The starting design was a 69-residue minibinder lying against a largely helical face of its target, a TetR family transcriptional regulator C-terminal domain-containing protein from Actinomycetota.

Target: MYYLVQRGCNGRGFRGGCPLGSLVTEVVDRDDRLRTIAAEAFSAWEDRLATGLAALMEQGELRHHADPGRLAEETMATVQGGYLLSTTKHKARPMRQALDAAFERLTSFAW

Starting binder: MKYLDRYKEAYESVKSGKPAPITEKEFEELVEKIESGDFDNELDKDGLEFLISGFKLLFMFKEFQKYDD

Co-folded model of the target and the binder:
Amino acid sequence: MYYLVQRGCNGRGFRGGCPLGSLVTEVVDRDDRLRTIAAEAFSAWEDRLATGLAALMEQGELRHHADPGRLAEETMATVQGGYLLSTTKHKARPMRQALDAAFERLTSFAW
Amino acid sequence: MKYLDRYKEAYESVKSGKPAPITEKEFEELVEKIESGDFDNELDKDGLEFLISGFKLLFMFKEFQKYDD
């Protein structure tokens, strides 16, 4: 099982973004140290994604007019929304729809 | 092979219920190598960052597919 939240968002072999945004939000309002850890983890995931998107633009897979930092932030927000709803509703569909939307957004910048 | 095409192939495979093209163990090993600096001077490092981010999302999604059972 993938225990990212239980390990302070530095789960097995991965550092960055916490996938349980909804649960983290409730906990972080009550613990300032956990809030800071979670914020840094989300930022690290966004930075990693932004770096990858910038590389795709340099390699010609995506058009250069896109702002990779903004796109990474949009992706994070979309994925966390899907995660929240899938976790809360016990259904895969909200997460699938979020991933579909994020990928469609990315491919709108492809050639 | 383009990184965008690699992600799309993996995503479509997971959506159809097939195994991801890379195991969680292989993914964790790749992340560790990138974080340790093994690829810091490689152009491929930055392209791999895209795949790392994308594969993380696919592993999260695969866990939710259990609800469809």
């Amino acid at each position: 099982m993938y225990y990212l939240v239980q390990r302070g968002c530095n789960g097995r072999g991965f550092r960055g973004g916490c996938p349980l945004g909804s649960l983290v939000t409730e906990v972080v309002d009550r613990d300032d140290r956990l809030r800071t850890i979670a914020a840094e983890a989300f930022s690290a995931w966004e930075d990693r994604l932004a770096t990858g998107l910038a590389a795709l633009m340099e390699q010609g897979e995506l058009r250069h007019h896109a702002d990779p930092g903004r796109l990474a932030e949009e992706t994070m927000a979309t994925v966390q929304g899907g995660y929240l709803l899938s976790t809360t509703k016990h259904k895969a569909r909200p997460m699938r729809q979020a991933l579909d939307a994020a990928f469609e957004r990315l491919t709108s910048f492809a050639w | 092979m383009k990184y965008l095409d690699r992600y799309k192939e993996a995503y479509e495979s997971v959506k159809s219920g097939k195994p991801a093209p890379i195991t969680e163990k292989e993914f964790e090993e790749l992340v560790e190598k990138i974080e340790s600096g093994d690829f810091d001077n490689e152009l491929d490092k930055d392209g791999l960052e895209f795949l790392i981010s994308g594969f993380k999302l696919l592993f999260m999604f695969k866990e939710f597919q259990k609800y469809d059972d």

The binder's third helix supplied most of the interface, laying F50, L57, M60, F61 and F64 across a hydrophobic surface that included target W45, L56, Y83, M95 and L99. Helix 1 ran alongside, over target F103, and the C-terminal tail reached target R96. All structures and binding outcomes here were computed predictions, not measurements.

The first trial, D68P, replaced a tail aspartate that formed a salt bridge with target R96. It was expected to leave affinity intact, and the starting design remained the current lead. The proline's backbone hydrogen-bonded to that of target A92, perhaps offsetting the lost bridge.

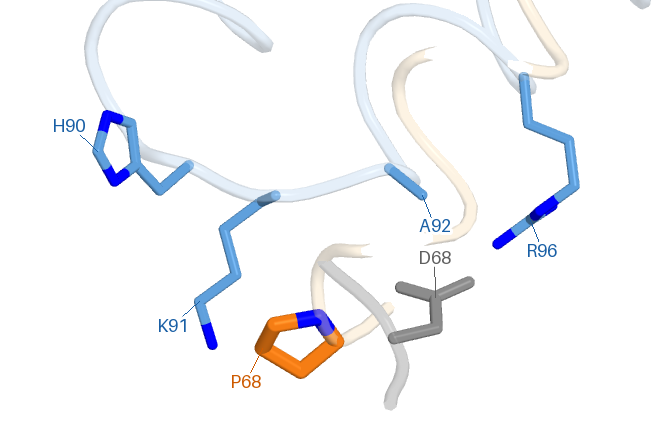
D68P near target H90, K91, A92 and R96, with the old side chain gray, the new one orange and target residues blue. Only one of the repeated predictions is pictured each time, with dashes for its possible hydrogen bonds; only those that persist from model to model count as bonds in the text.

S53G+F64W changed two helix 3 residues, the serine touching target L49 and the phenylalanine nestled among target Y83, S86, T87, A92 and M95. The pair likely disfavored complex formation. No reliable pose emerged; glycine may have loosened the helix, or tryptophan may have been too large.

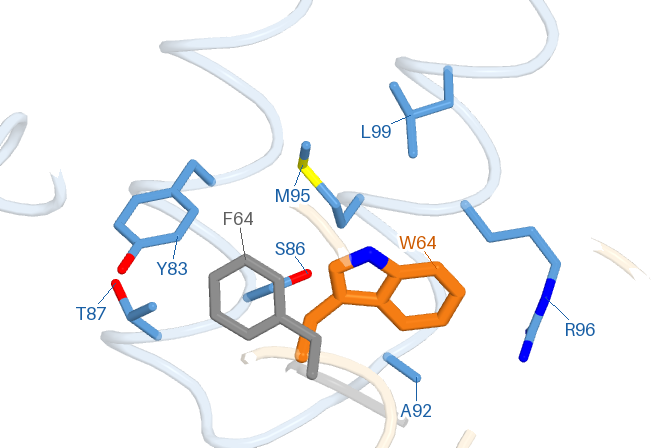
F64W among target Y83, S86, T87, A92 and M95.

In L4Y+M60V, the leucine had made a backbone hydrogen bond to target E61, and the methionine had rested on target W45, Y83 and M95. The variant showed a large predicted loss in affinity and could not be placed with confidence. Valine's short reach and modest helix propensity could be responsible, as could the bulkier tyrosine.

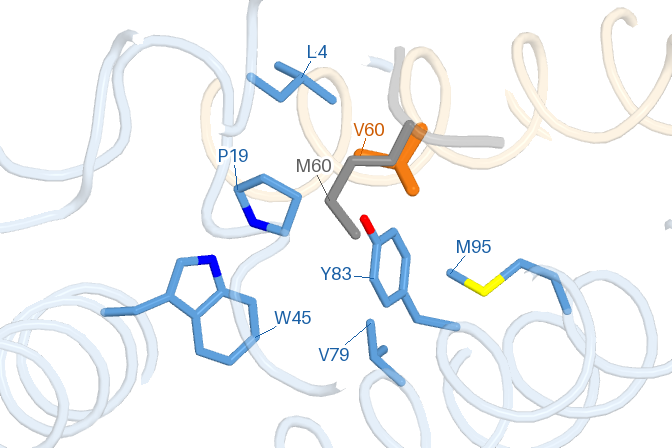
M60V near target W45, V79, Y83 and M95.

F50M exchanged the helix 3 ring that lay against target G52, L53, L56 and L106. It was expected to lower affinity, and the binding mode became uncertain. A glycine leaves a shallow hollow on a helix, which a flat ring probably covered better than a flexible chain.

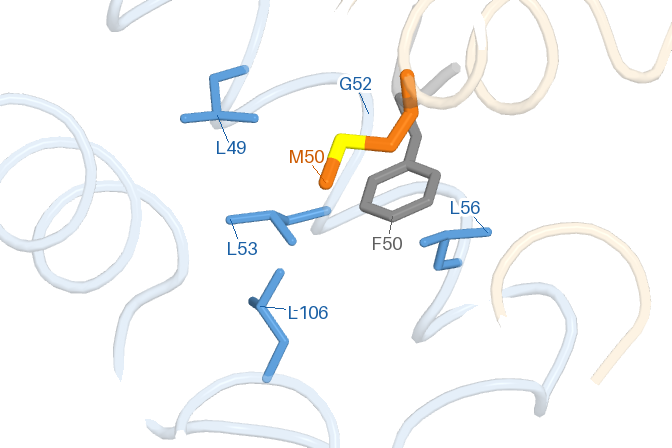
F50M beside target G52, L53, L56 and L106.

L43K altered a helix 3 leucine that only grazed target Q59. It likely favored complex formation and became the current lead. The lysine also just brushed Q59, but the binder shifted: its Y11 gained target F103 while losing hydrogen bonds to the target backbone, and its E24 reached target F14 and R15. Lysine may simply have suited this exposed edge better.

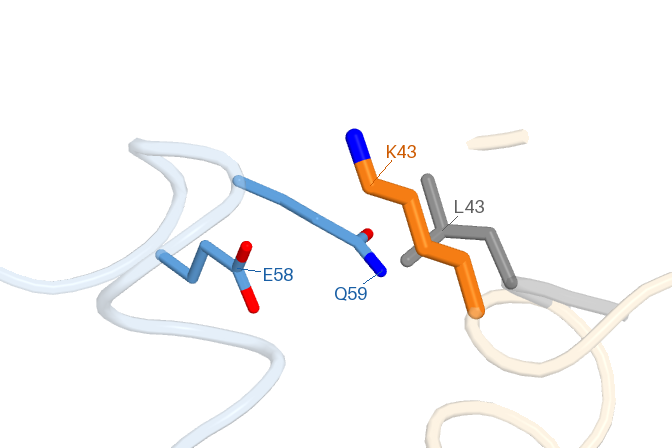
L43K next to target E58 and Q59.

Y11I+D68E replaced a helix 1 tyrosine that touched target L99 and F103 and hydrogen-bonded to D100, along with an aspartate now skimming target K91 and A92. The prediction was a large loss in affinity, with no dependable pose. Isoleucine offers neither the ring nor the hydroxyl, a plausible cause that this pair alone could not establish.

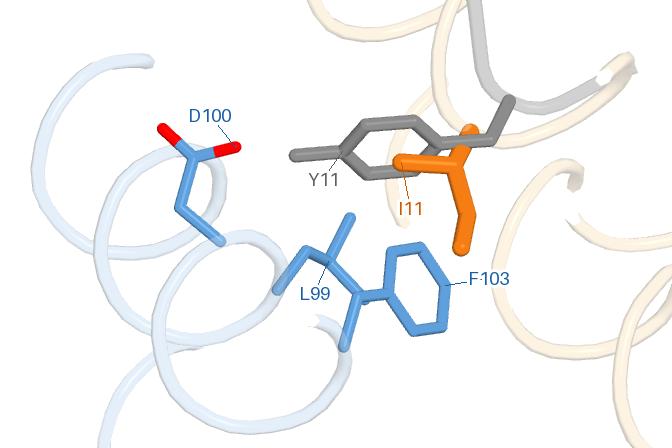
Y11I facing target L99, D100 and F103.

Y7W+D69W put tryptophans where the binder had leaned on target F103 and formed a salt bridge with target R96. This was expected to lower affinity sharply. Binder W7 touched target F103 and L106, while W69 lay on target A92 and R96. Losing the charge pair, and the hold of binder L4 and F50 on target L106, may have outweighed the added packing.

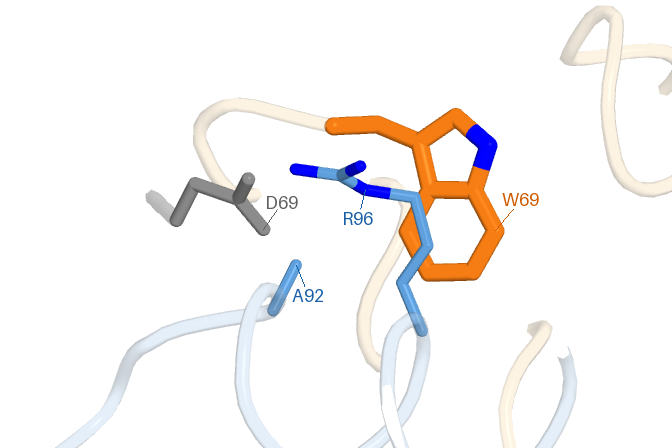
D69W near target A92 and R96, with the old binder laid onto the new pose.

M60Q changed the methionine, by then against target G17, Y83 and M95, to a polar residue of similar length. It likely disfavored complex formation. Glutamine kept G17 and Y83 but lost M95, suggesting that this site needed hydrophobic character as well as reach.

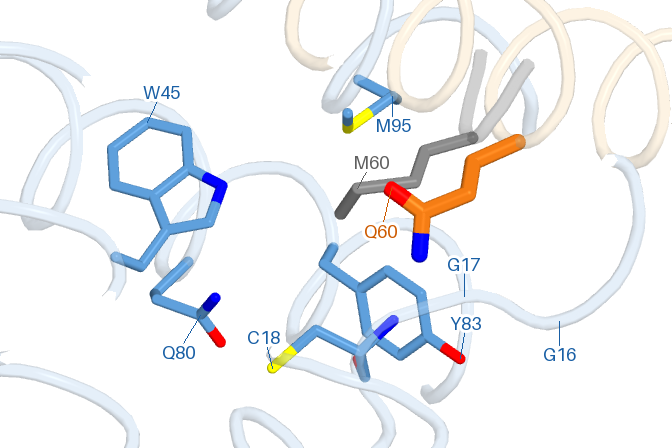
M60Q among target G17, W45, Y83 and M95.

F50Y added a hydroxyl to the ring seated on target G52, L53, L56 and L106. The variant showed a predicted loss in affinity. Tyrosine kept all those neighbors, so the cost may have come from burying a polar group without a partner.

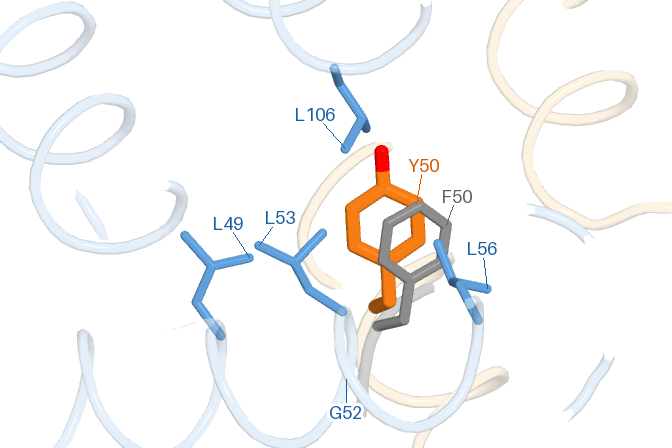
F50Y against target G52, L53, L56 and L106.

E24I removed a helix 2 glutamate that touched target F14 and paired with target R15. It was expected to lower affinity. Isoleucine found no lasting contact, and binder F27 and V31 left target R12, so the salt bridge had probably helped hold helix 2 in this pose.

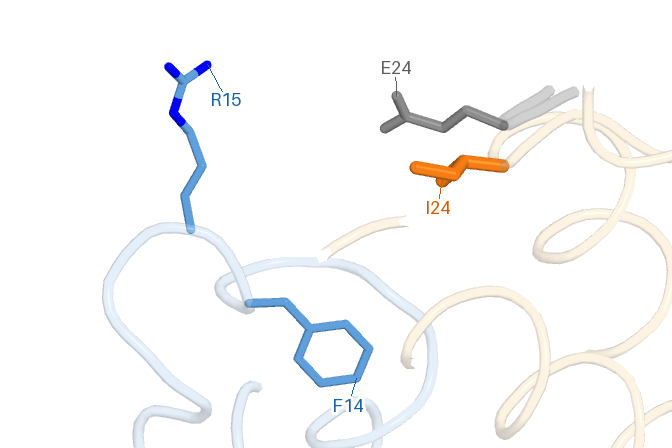
E24I beside target F14 and R15.

Y11V+F50W shrank the tyrosine at target L99, D100 and F103 and enlarged the ring over target G52 and its neighbors. The pair likely disfavored complex formation strongly. No convincing arrangement was found, and although both positions had already looked sensitive, their contributions could not be separated.

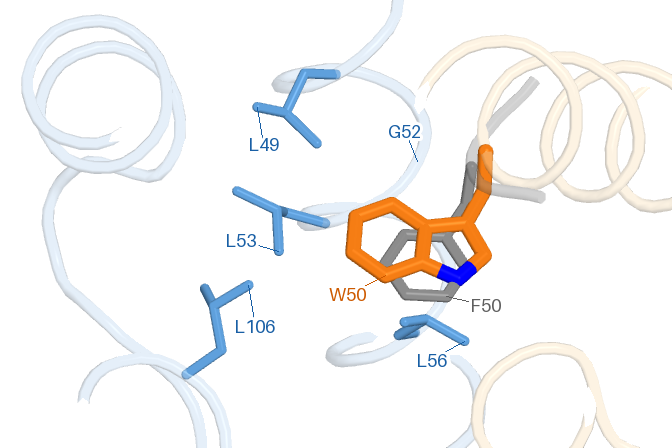
F50W near target L49, G52, L53, L56 and L106.

F27H+F61Y edited two phenylalanines, one in helix 2 on target R12 and F14, the other in helix 3 on target M95, R96 and L99. The variant gave a predicted gain in affinity and became the current lead. The pose shifted, leaving binder H27 without a steady partner, while Y61 kept target R96 and L99 and hydrogen-bonded to D100. That bond is an appealing explanation, though neither edit was tested alone.

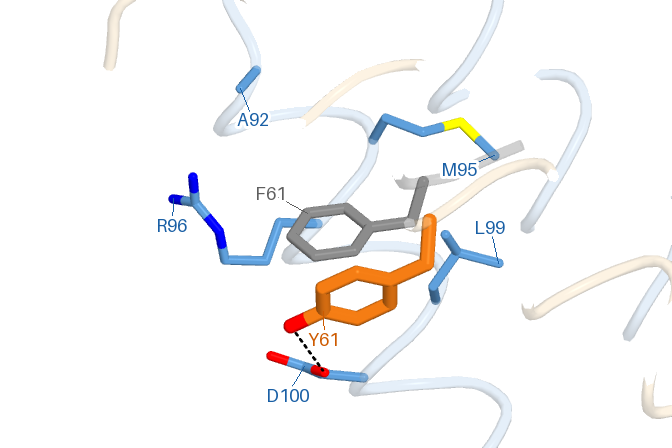
F61Y among target M95, R96, L99 and D100.

L4S+K8L changed helix 1, where the leucine touched target A110 and bonded through its backbone to target E61, and the lysine lay along target F103 and T107. The pair was expected to lower affinity greatly. Serine added a hydrogen bond to E61 but lost A110, and the new leucine kept only F103. Binder K15 also lost its salt bridge to target D100, suggesting a less well seated helix.

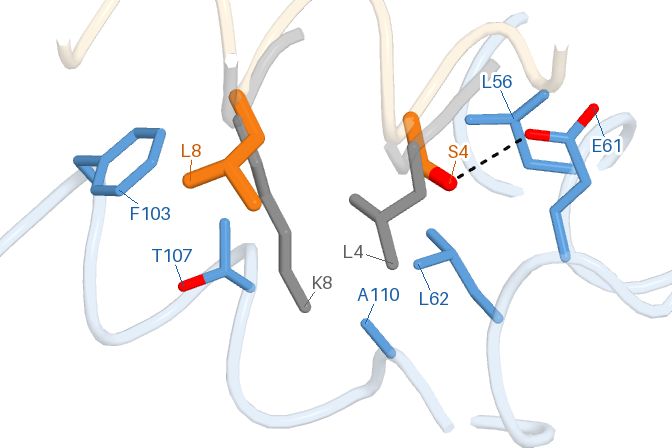
L4S+K8L near target E61, F103, T107 and A110.

I52T+D69E altered a helix 3 isoleucine resting on target R48 and the tail aspartate paired with target R96. Together they likely disfavored complex formation by a wide margin. Threonine scarcely reached R48, and glutamate made no stable contact. Binder D68 took over the bridge but gave up its backbone bond to target A92, so either lost packing or a rearranged tail could have been responsible.

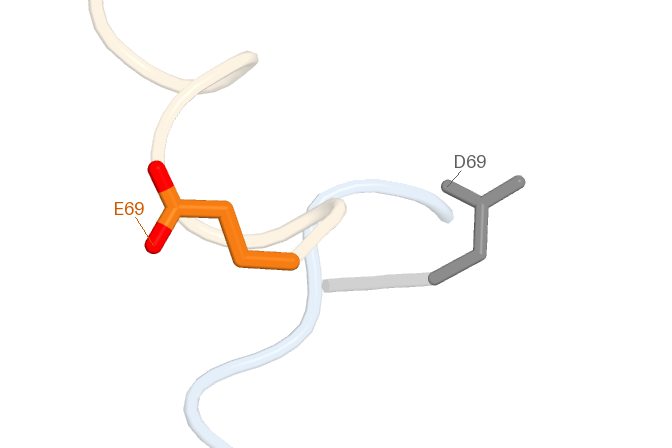
D69E with the old binder laid onto the new pose and no target residue close enough to draw.

In D46K+S53A, both on helix 3, the aspartate had touched target T51 and A55, and the serine had sat against target W45, R48 and L49. The result was a predicted gain in affinity, and both edits entered the current lead. Alanine kept the serine's contacts, lysine only skimmed the surface, and binder K43 gained a backbone hydrogen bond to target Q59. Alanine plausibly suited a snug helical site, though the charge reversal may also have helped.

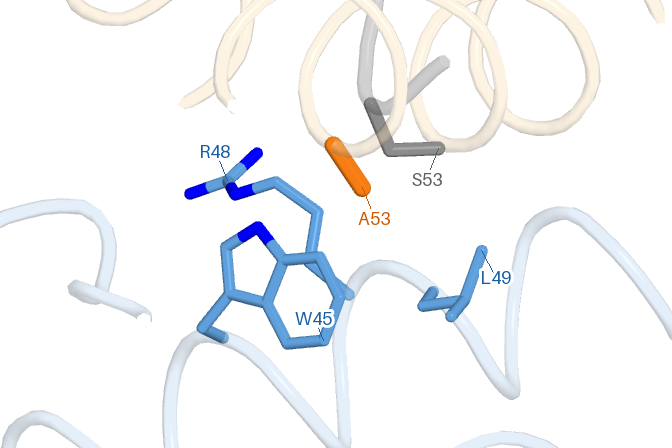
S53A against target W45, R48 and L49.

K56Q+M60Q replaced a helix 3 lysine lying on target P19 and W45 and the methionine now enclosed by target P19, L20, V79, Y83 and M95. This was expected to lower affinity. Binder Q56 hydrogen-bonded to target W45 and the G17 backbone, but Q60 retained only target M95. As with M60Q alone, lost hydrophobic packing was the probable cost.

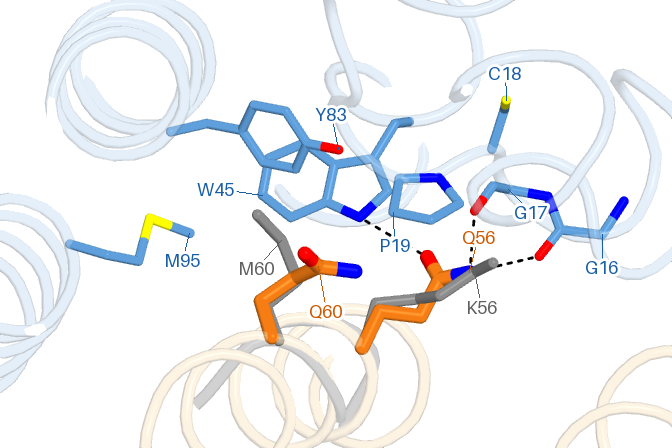
K56Q+M60Q among target G17, P19, W45, Y83 and M95.

E28D+E49L changed a helix 2 glutamate at the fringe of target R12 and a helix 3 glutamate that touched target T51 and formed a salt bridge with R48. The pair likely left complex formation unaffected and was not kept. Aspartate stayed peripheral, and leucine still lay against R48 and T51, so packing may have mattered more there than charge.

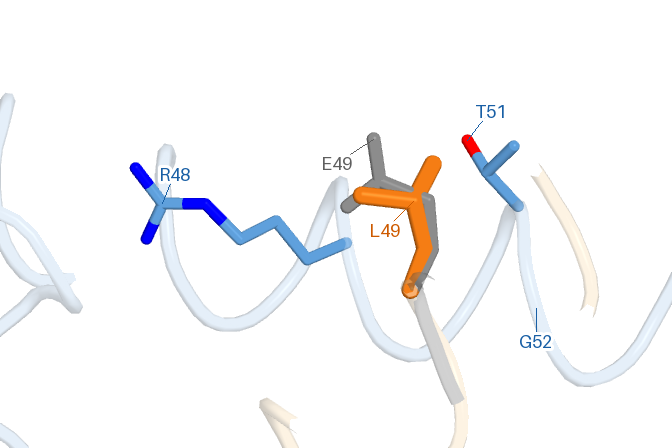
E49L beside target R48, T51 and G52.

D68E lengthened a tail residue whose backbone hydrogen-bonded to that of target A92. The variant showed essentially no change in predicted affinity and was not kept. The bond persisted, as one would expect of a main-chain contact. This pointed to Y11I as the cause of the earlier Y11I+D68E loss, although the current lead had changed since.

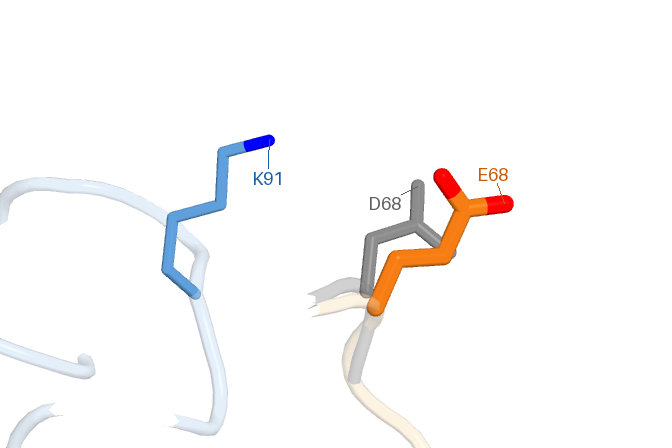
D68E near target K91.

The best design overall carried F27H+L43K+D46K+S53A+F61Y. It was predicted to bind far better than the start, with a confidently modelled interface.

Final binder: MKYLDRYKEAYESVKSGKPAPITEKEHEELVEKIESGDFDNEKDKKGLEFLIAGFKLLFMYKEFQKYDD

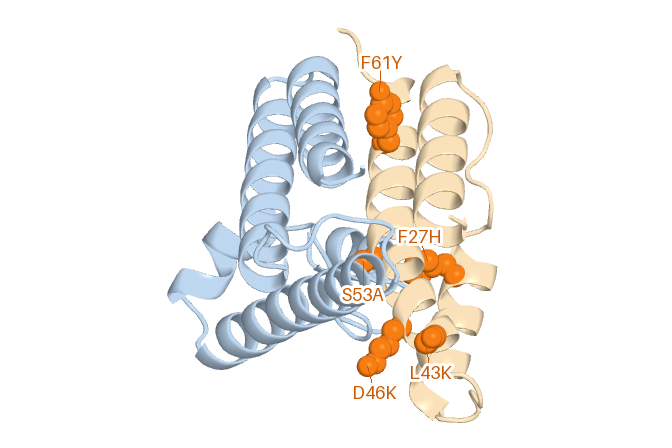
The final complex, with the target pale blue, the binder pale orange and side chains that differ from the start shown as orange spheres.

Against this target, the predictions favored a closely fitted hydrophobic face on binder helix 3: phenylalanine at 50 over target G52, methionine at 60 against target Y83 and M95, and L57 and F64 completing the surface. Alanine at 53 and tyrosine at 61 also fitted, though each arrived with a second edit. Binder Y11 and Y61 both offered hydroxyls to target D100, while Y7, K8 and Y11 covered target F103. At the edges, the favored design had lysines at 43 and 46, I52 on target R48 and D69 paired with target R96, whereas positions 28, 49 and 68 tolerated the changes tried.

The predictions argued against a polar residue at 60 and a flexible or hydroxyl-bearing one at 50. On the weaker evidence of paired edits, they also disfavored shortening M60, enlarging F50 or F64, replacing D69, or giving up the tyrosine at 11.